Client: What surface does the binder cover on the target, a HigA family addiction module antidote protein?

Consultant: A mostly helical face, bordered by loops, where acidic and hydrophobic side chains lie close together. All the structures and binding effects we discuss are computed, not measured.

Client: The target sequence is MAKRKKLPPVHPGEVLREDYLIPAGVTVNALALALRVPVSRMYDIVNCRRAITPETALRLARHLGTSPEFWLGLQSDYDLEKAQEELEERIQREVQPRERAA

The starting binder, a nanobody numbered sequentially along its chain, is QVQLVESGGGLVQAGGSLRLSCAASGSVSSIYLVGWYRQAPGKERELVAAIMIKGDNTYYADSVKGRFTISRDNAKNTVYLQMNSLKPEDTAVYYCAALLRGSRGRYWGQGTQVTVSS

Co-folded model of the target and the binder:
């Protein structure tokens, strides 16, 4: 049996879909129109293929009544976890901890 | 699998306070975010407040900002919603829901009624 599988990081698109779109019965098309963003961009976000940028976070915040920091915080958590999964072993080989200053 | 149980609802006069609790059991280590939702008769369910189980990232709907506070006690696997300065328009069934890492959809509690009389 393979080692216990680490759960994938949570993309902010999952939160948008599960916390807002599904409970409110709002389609991706309707959200994209309300935010004045391309529908294809909104589908990519909701399908967890595209990051929420600061501009999109501002549009979401105004429309949904959130702070933009909520969306950017979720995105930052996701980006860090993805980077850890992909790069941590390489970084540990390439970069050494700084020797103690004290 | 996660089981959520809400408590703390009831009848209160406008201007009053209530504290809702959402106790989680089961596979609680997988919980990433807990939200409080509410649904008034004839209205759609709306997210009221949310908290990430790690860190300090929280969310409040504009309609409750400054009046409601979400908090957590990770030792008890419980999330709280402190509701102050309650208004009749806060009347609804309040639900907690958990998003688990690697899962689609939400795990929902059964809901607790909050009624604010004028």
């Amino acid at each position: 049996m393979a080692k216990r599988k680490k759960l994938p990081p949570v993309h902010p698109g999952e939160v948008l879909r599960e916390d807002y779109l599904i409970p409110a019965g709002v389609t991706v098309n309707a959200l994209a129109l309300a935010l004045r963003v391309p529908v294809s961009r909104m589908y990519d976000i909701v399908n967890c293929r595209r990051a929420i940028t600061p501009e999109t976070a501002l549009r979401l915040a105004r429309h949904l009544g959130t702070s933009p920091e909520f969306w950017l915080g979720l995105q930052s958590d996701y980006d860090l976890e993805k980077a850890q999964e992909e790069l941590e072993e390489r970084i540990q080989r390439e970069v050494q901890p700084r020797e103690r200053a004290a | 699998q996660v089981q959520l149980v809400e408590s703390g609802g009831g009848l209160v006069q406008a201007g009053g306070s209530l504290r809702l609790s959402c106790a989680a059991s089961g596979s609680v280590s997988s919980i990433y975010l807990v939200g409080w939702y509410r649904q008034a008769p004839g209205k759609e369910r709306e997210l009221v407040a949310a908290i990430m189980i790690k860190g300090d990232n929280t969310y409040y709907a504009d309609s409750v900002k400054g009046r409601f506070t979400i908090s957590r006690d990770n030792a008890k696997n419980t999330v709280y919603l402190q509701m102050n300065s309650l208004k009749p328009e806060d009347t609804a069934v309040y639900y907690c829901a958990a998003l688990l890492r690697g899962s689609r959809g939400r795990y929902w509690g059964q809901g607790t009624q909050v009624t604010v009389s004028s």

That is our first baseline. Are S30L and Y59W predicted to improve on it?

Consultant: No, a predicted step backward. These mutations add hydrophobic bulk to the binder's CDR1 and CDR2 loops. Neither the starting design nor this one settles into a reliable placement on the target, so contacts cannot explain the result.

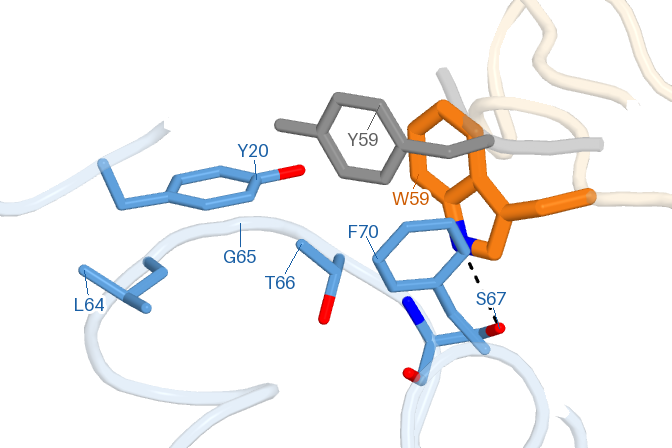
Binder mutation Y59W near target Y20, T66 and F70, with the old side chain gray, the new one orange and target residues blue. Here and below, any dashes link polar atoms that lie close in one sampled model; the text follows the consensus of the predictions, so the two can differ.

Client: Good or bad for binding: R101W with R106H?

Consultant: Bad, by prediction. Removing these CDR3 arginines costs positive charge, which might matter against an acidic surface, but the binding mode remains uncertain.

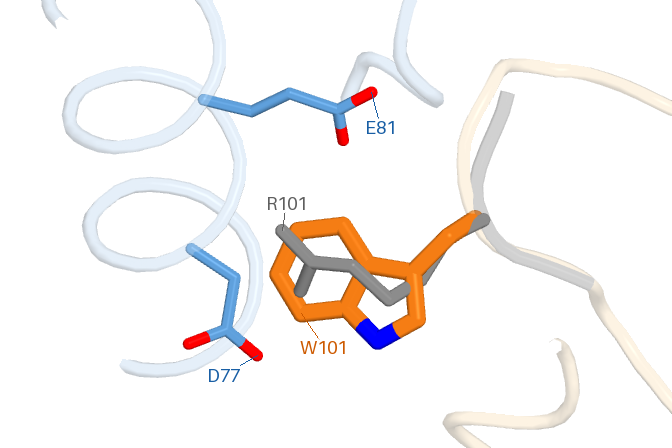
R101W near target D77 and E81, with the old binder laid onto the new pose.

Client: Would a design with T58S and R101H lose grip?

Consultant: Yes, its modelled grip loosens. CDR2 loses a methyl group and CDR3 trades arginine for mostly neutral histidine, with no trustworthy interface to interpret.

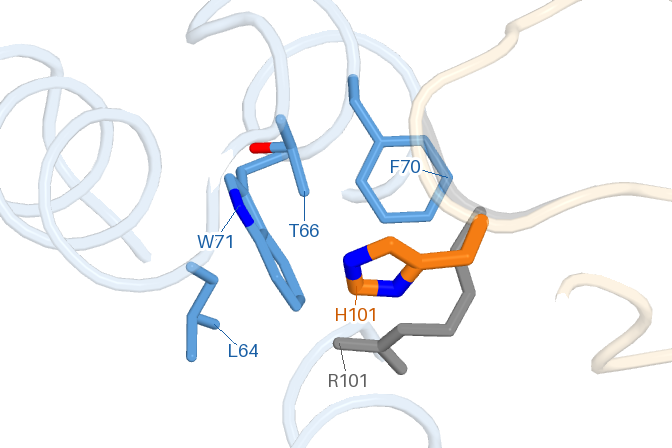
R101H near target T66, F70 and W71, with the old binder superimposed on the new pose.

Client: Say what S30T and G105A do to the interaction.

Consultant: They are predicted to loosen it. Each adds just a methyl group, to CDR1 and CDR3 respectively, and the nanobody's position stays unresolved.

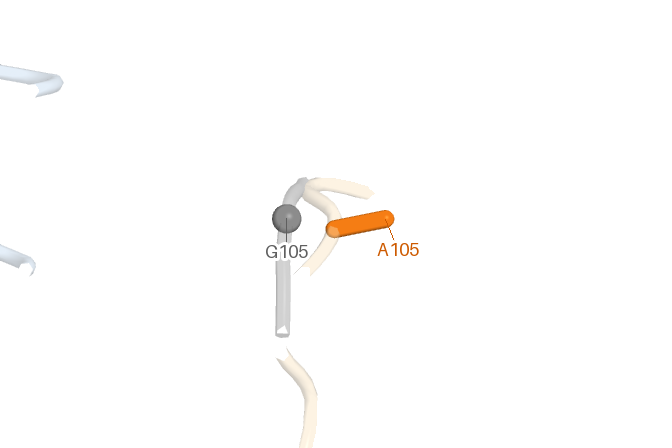
G105A, with the old binder laid onto the new pose and no target residue close enough to draw.

Client: Is R101Y with G102W expected to beat the baseline?

Consultant: No, it is expected to fall behind. Neighboring aromatic rings give CDR3 more surface to bury, yet no convincing fit emerges.

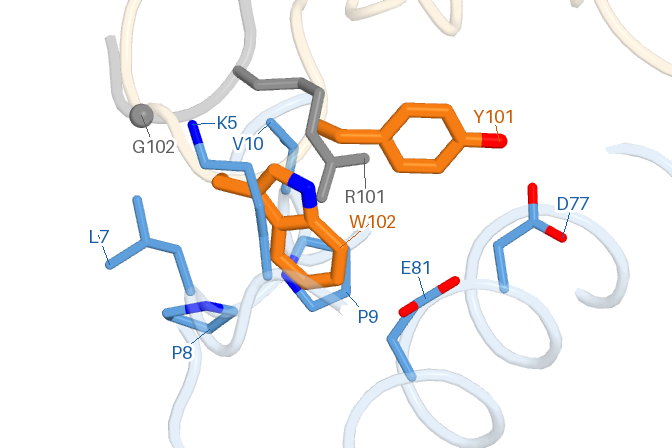
R101Y and G102W near target L7, P9, V10 and E81.

Client: Are M52Y and G102Y good or bad for binding?

Consultant: Bad, in the prediction. Tyrosines in CDR2 and CDR3 also leave the docking uncertain, so I cannot say which is unwelcome.

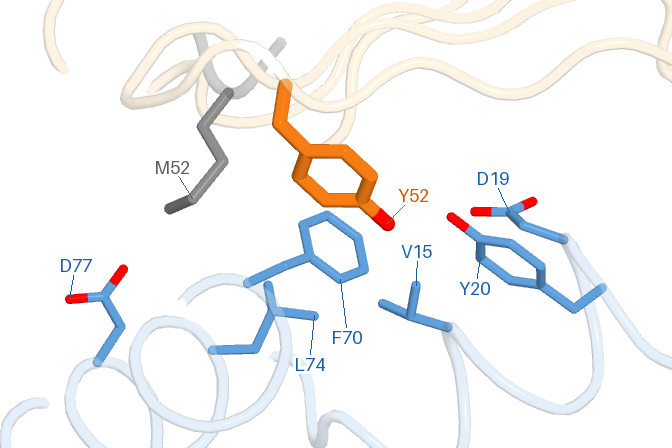
M52Y near target F70, L74 and D77.

Client: Would Y32V with R101M weaken the grip?

Consultant: Yes, the computed grip weakens. CDR1 loses a ring and CDR3 a charge, again without dependable contacts to explain it. The starting design remains the baseline.

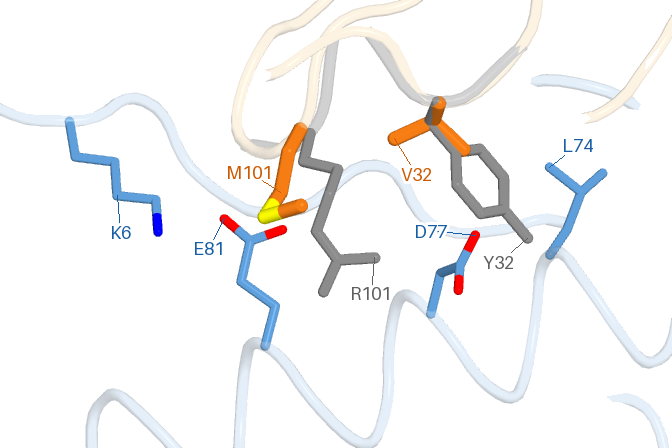
Y32V and R101M near target L74, D77 and E81, with the old binder overlaid on the new pose.

Client: What do M52L and L99Y do to the interaction?

Consultant: They tighten it greatly in the prediction, and a credible binding mode appears. The binder's L52, in CDR2, rests against target L74. Its Y99, in CDR3, lies across target V10, E14, V15, E18 and D19, and hydrogen bonds to D19.

Tyrosine plausibly suits this mixed patch because its ring covers the valines while its hydroxyl can meet an acid. The mutations arrive together, so neither gets sole credit, and both enter the baseline.

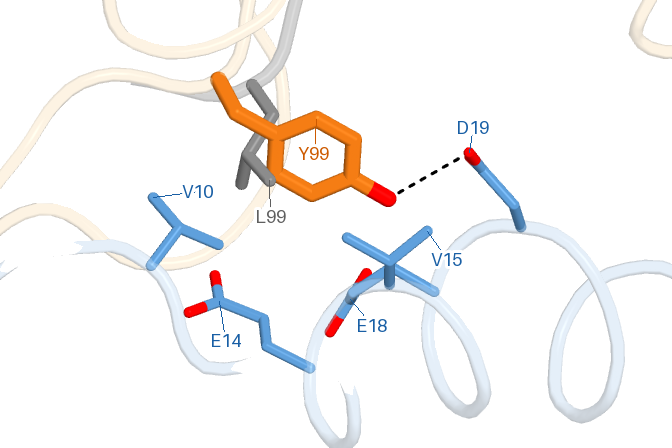
L99Y among target V10, E14, V15, E18 and D19.

Client: Are N57S and G102R a predicted improvement on that?

Consultant: No, a large predicted step backward. In the baseline, the binder's N57 in CDR2 grazes target G73 and L74, and its G102 in CDR3 makes a backbone hydrogen bond with target P8. With the mutations, the placement becomes unreliable again. The arginine may disturb that backbone arrangement, but the two effects cannot be separated.

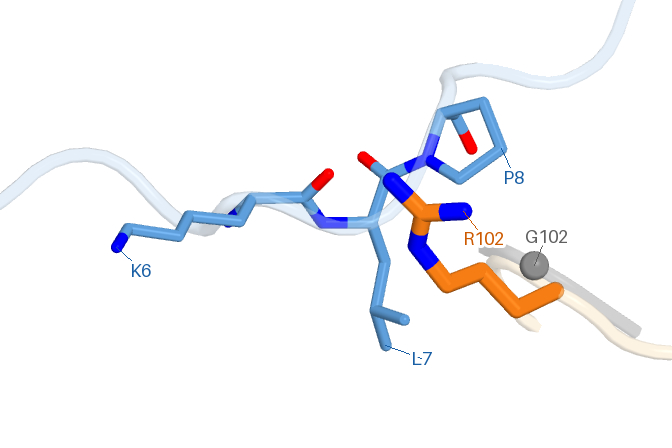
G102R near target K6, L7 and P8, with the variant laid onto the earlier design's pose.

Client: Good or bad for binding: Y32L with G102R?

Consultant: Good, as modelled, and the nanobody shifts on the target. Binder Y32 lay against target P9 and V10, whereas L32 meets V10, L74 and D77. R102 gives up glycine's bond to target P8 but forms salt bridges with E81 and E85, hydrogen bonds to the backbone of L7 and E81, and lies along K6, L7 and P9, despite K6's like charge.

Binder L33 also moves from target L74 to V15 and F70, and L47 reaches target Y20, while Y99 leaves E18 and R101 leaves L7. Since G102R also appears in the previous design, its value seems to depend on its neighbors; perhaps the smaller L32 permits the shift. This is the new baseline.

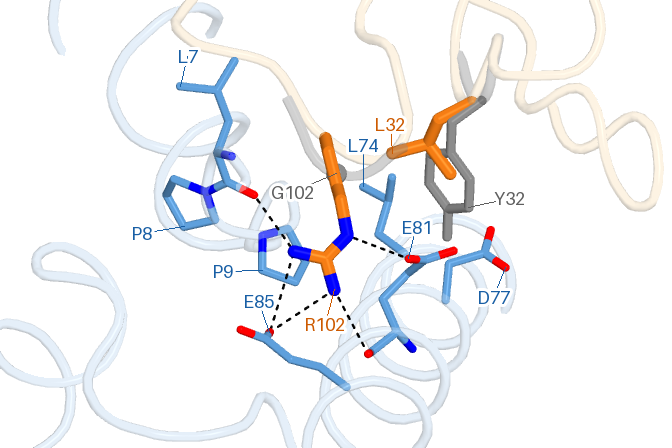
Y32L and G102R near target L7, P9, L74, D77, E81 and E85, with the old binder laid onto the new pose.

Client: If K54S and Y99L were made, would the design lose grip?

Consultant: Yes, its predicted grip loosens sharply. In CDR2, K54's salt bridge to target D77 becomes a hydrogen bond from serine. L99 keeps only target V10, losing tyrosine's contacts with E14 and V15 and its bond to D19. Binder L33 loses V15 too, although framework K65 gains a bond to the backbone of target G65. I suspect the uncovered patch around position 99 matters most.

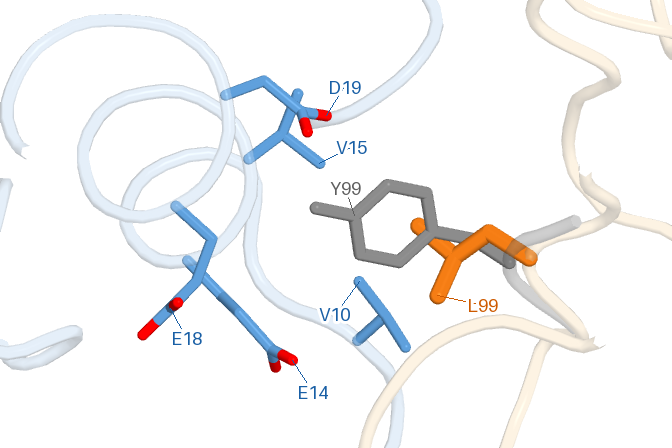
Y99L beside target V10, E14, V15, E18 and D19.

Client: Say what L100Y and R102F do to the interaction.

Consultant: They are predicted to loosen it considerably. Binder position 100 only brushes target V10 with either side chain. F102 still lies against target K6, P9 and E81, but cannot make arginine's salt bridges to E81 and E85, and the backbone bonds go too. A new bond from the backbone of binder G105 to target E14 apparently does not compensate.

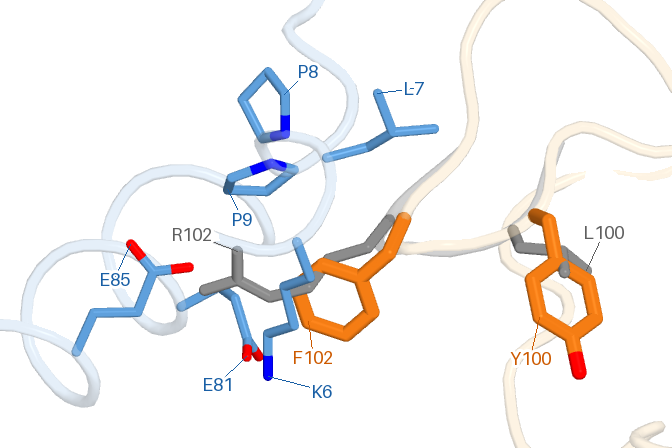
R102F and L100Y, with target K6, P9, E81 and E85.

Client: Is K54S with N57S predicted to improve on the baseline?

Consultant: Yes, a predicted improvement, and both are carried forward. Binder S54 hydrogen bonds to target D77 in place of the salt bridge, and S57 sits against E69 and F70 as asparagine did. Framework K65 now touches target G65 and bonds to its backbone.

Smaller side chains may let CDR2 settle more comfortably. Each mutation has already appeared in a much poorer design, which shows why a pair's result cannot be assigned to both its members. It also strengthens the suspicion against Y99L.

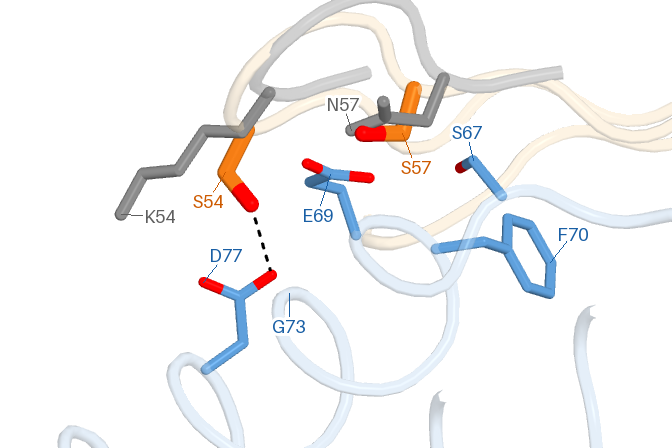
K54S and N57S near target E69, F70, G73 and D77.

Client: Are S57R and Y99R good or bad for binding?

Consultant: Very bad, by prediction. Binder R57 keeps target E69 and F70, adding G73 and a bond to the E69 backbone. R99 forms salt bridges with target E14 and D19, but abandons V10 and V15.

Binder L52 gains target F70, while L33 loses it, Y37 stops resting on D19 and R106 loses its bridge to E18. Matching the acids seems a poor exchange for tyrosine's fit, though R57 may contribute.

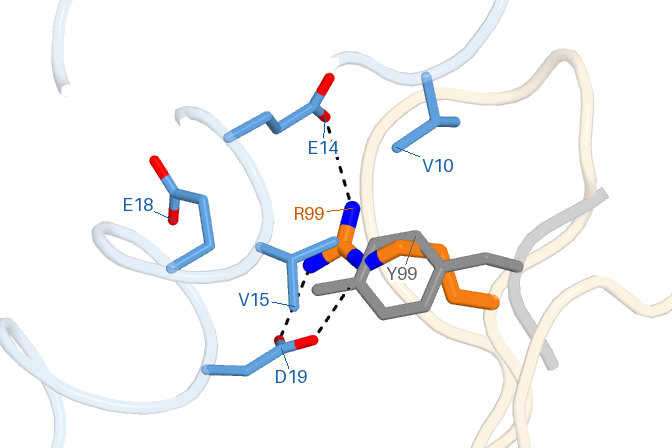
Y99R near target V10, E14, V15, E18 and D19.

Client: Would Y99D with L100Q cost the design its grip?

Consultant: Yes, the expected grip is far weaker, and no reliable placement survives. Binder L100 had little contact beyond skimming target V10, whereas Y99 covered V10, E14, V15 and D19. Aspartate removes the ring and would put negative charge beside the target's acids, making repulsion a likely factor.

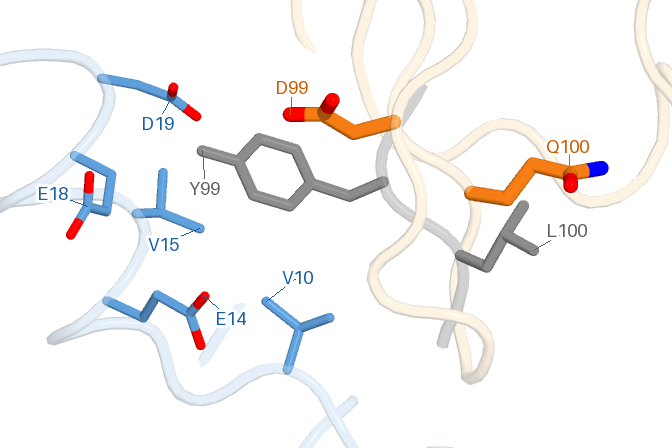
Y99D and L100Q near target V10, E14, E18 and D19.

Client: What do Y59R and R102W do to the interaction?

Consultant: They loosen it greatly in the prediction. Binder R59 keeps tyrosine's contacts with target T66 and F70 and adds Y20. W102 touches target P9 and E81, but loses the salt bridges to E81 and E85 and the bond to L7.

Binder G105 gains a bond to target E14, while L47 slips off D19, Y99 off V10 and R101 off E81. As with phenylalanine, a ring at 102 seems unable to replace the charge, although Y59R may share the blame.

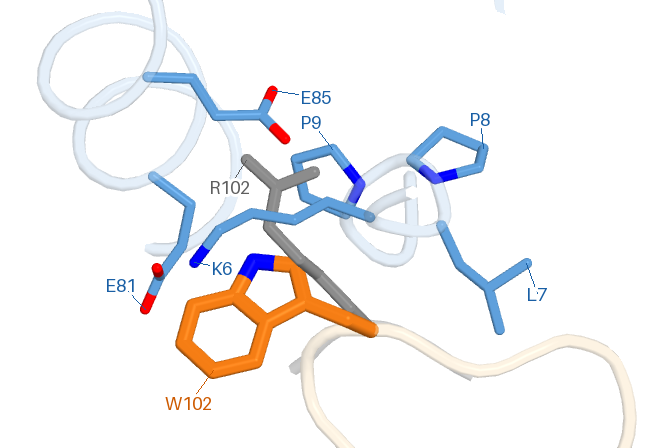
R102W near target L7, P9, E81 and E85.

Client: Are L100I and R104S expected to improve on the baseline?

Consultant: No, they are expected to set it far back. Before and after, binder position 100 merely grazes target V10, and 104 grazes L7, so direct contacts explain little. However, binder R101 loses its backbone hydrogen bond with V10, and K65 no longer rests against target G65. Isoleucine's branching might reshape CDR3, or the lost positive charge might matter at a distance.

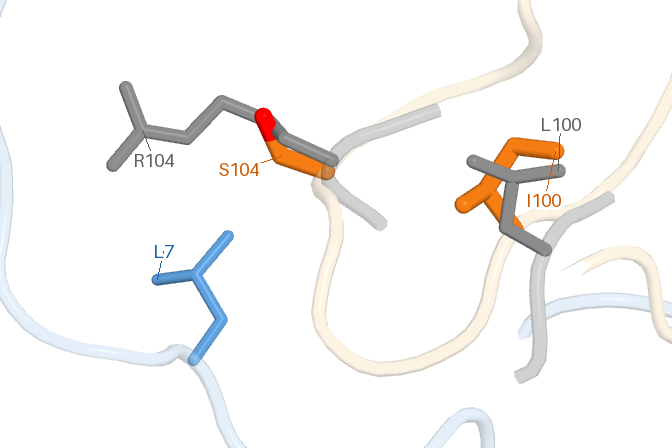
L100I and R104S, with target L7.

Client: Good or bad for binding: L52H with T58S?

Consultant: Bad, as computed. Binder H52 keeps leucine's contacts with target G73 and L74 and adds a hydrogen bond to D77. Position 58 stays at the fringe of target S67 and F70, while K65 loses its close fit against G65. A polar ring may suit this hydrophobic spot less well than leucine, though T58S could also matter.

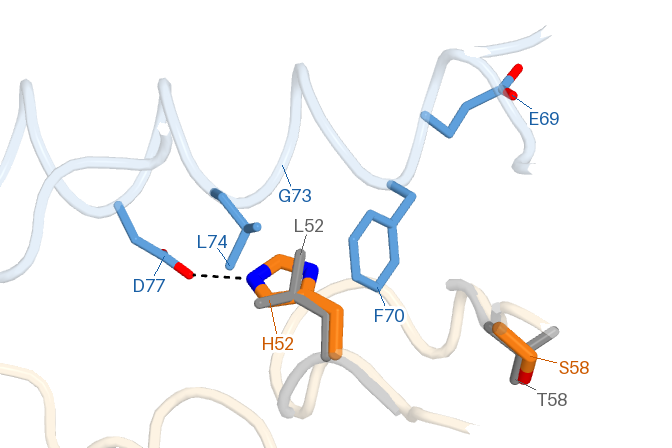
L52H and T58S near target F70, G73, L74 and D77.

Client: Which design comes out best overall?

Consultant: The one carrying Y32L, M52L, K54S, N57S, L99Y and G102R. It is predicted to bind far better than the start, with a confidently modelled interface.

Its sequence is QVQLVESGGGLVQAGGSLRLSCAASGSVSSILLVGWYRQAPGKERELVAAILISGDSTYYADSVKGRFTISRDNAKNTVYLQMNSLKPEDTAVYYCAAYLRRSRGRYWGQGTQVTVSS

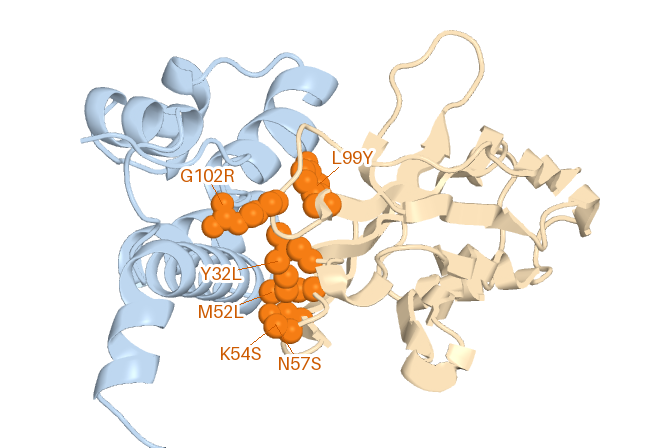
The whole final complex, target pale blue and binder pale orange, with side chains that differ from the start as orange spheres.

Client: So what does this target want from a binder?

Consultant: The predictions favor a hydrophobic center flanked by partners for the target's acids. Binder leucines at 32, 33 and 52 together cover target V10, V15, F70 and L74, with A50 and Y59 also against F70. Tyrosine at 99 spans the valines and hydrogen bonds to target D19, as framework Y37 also does.

Around these, they favor binder R102 for target E81 and E85, R101 for E81 and a backbone bond with V10, and R106 for E18 and D19. Small serines at 54 and 57 suit the helix bearing target E69 and D77.

They disfavor designs with leucine or a charged residue at 99, an aromatic ring replacing R102, or histidine at 52, and they advise caution at 100 and 104, where contact is slight. All of this comes from paired mutations, so judge each side chain in context: a new salt bridge or hydrogen bond does not by itself mean tighter predicted binding.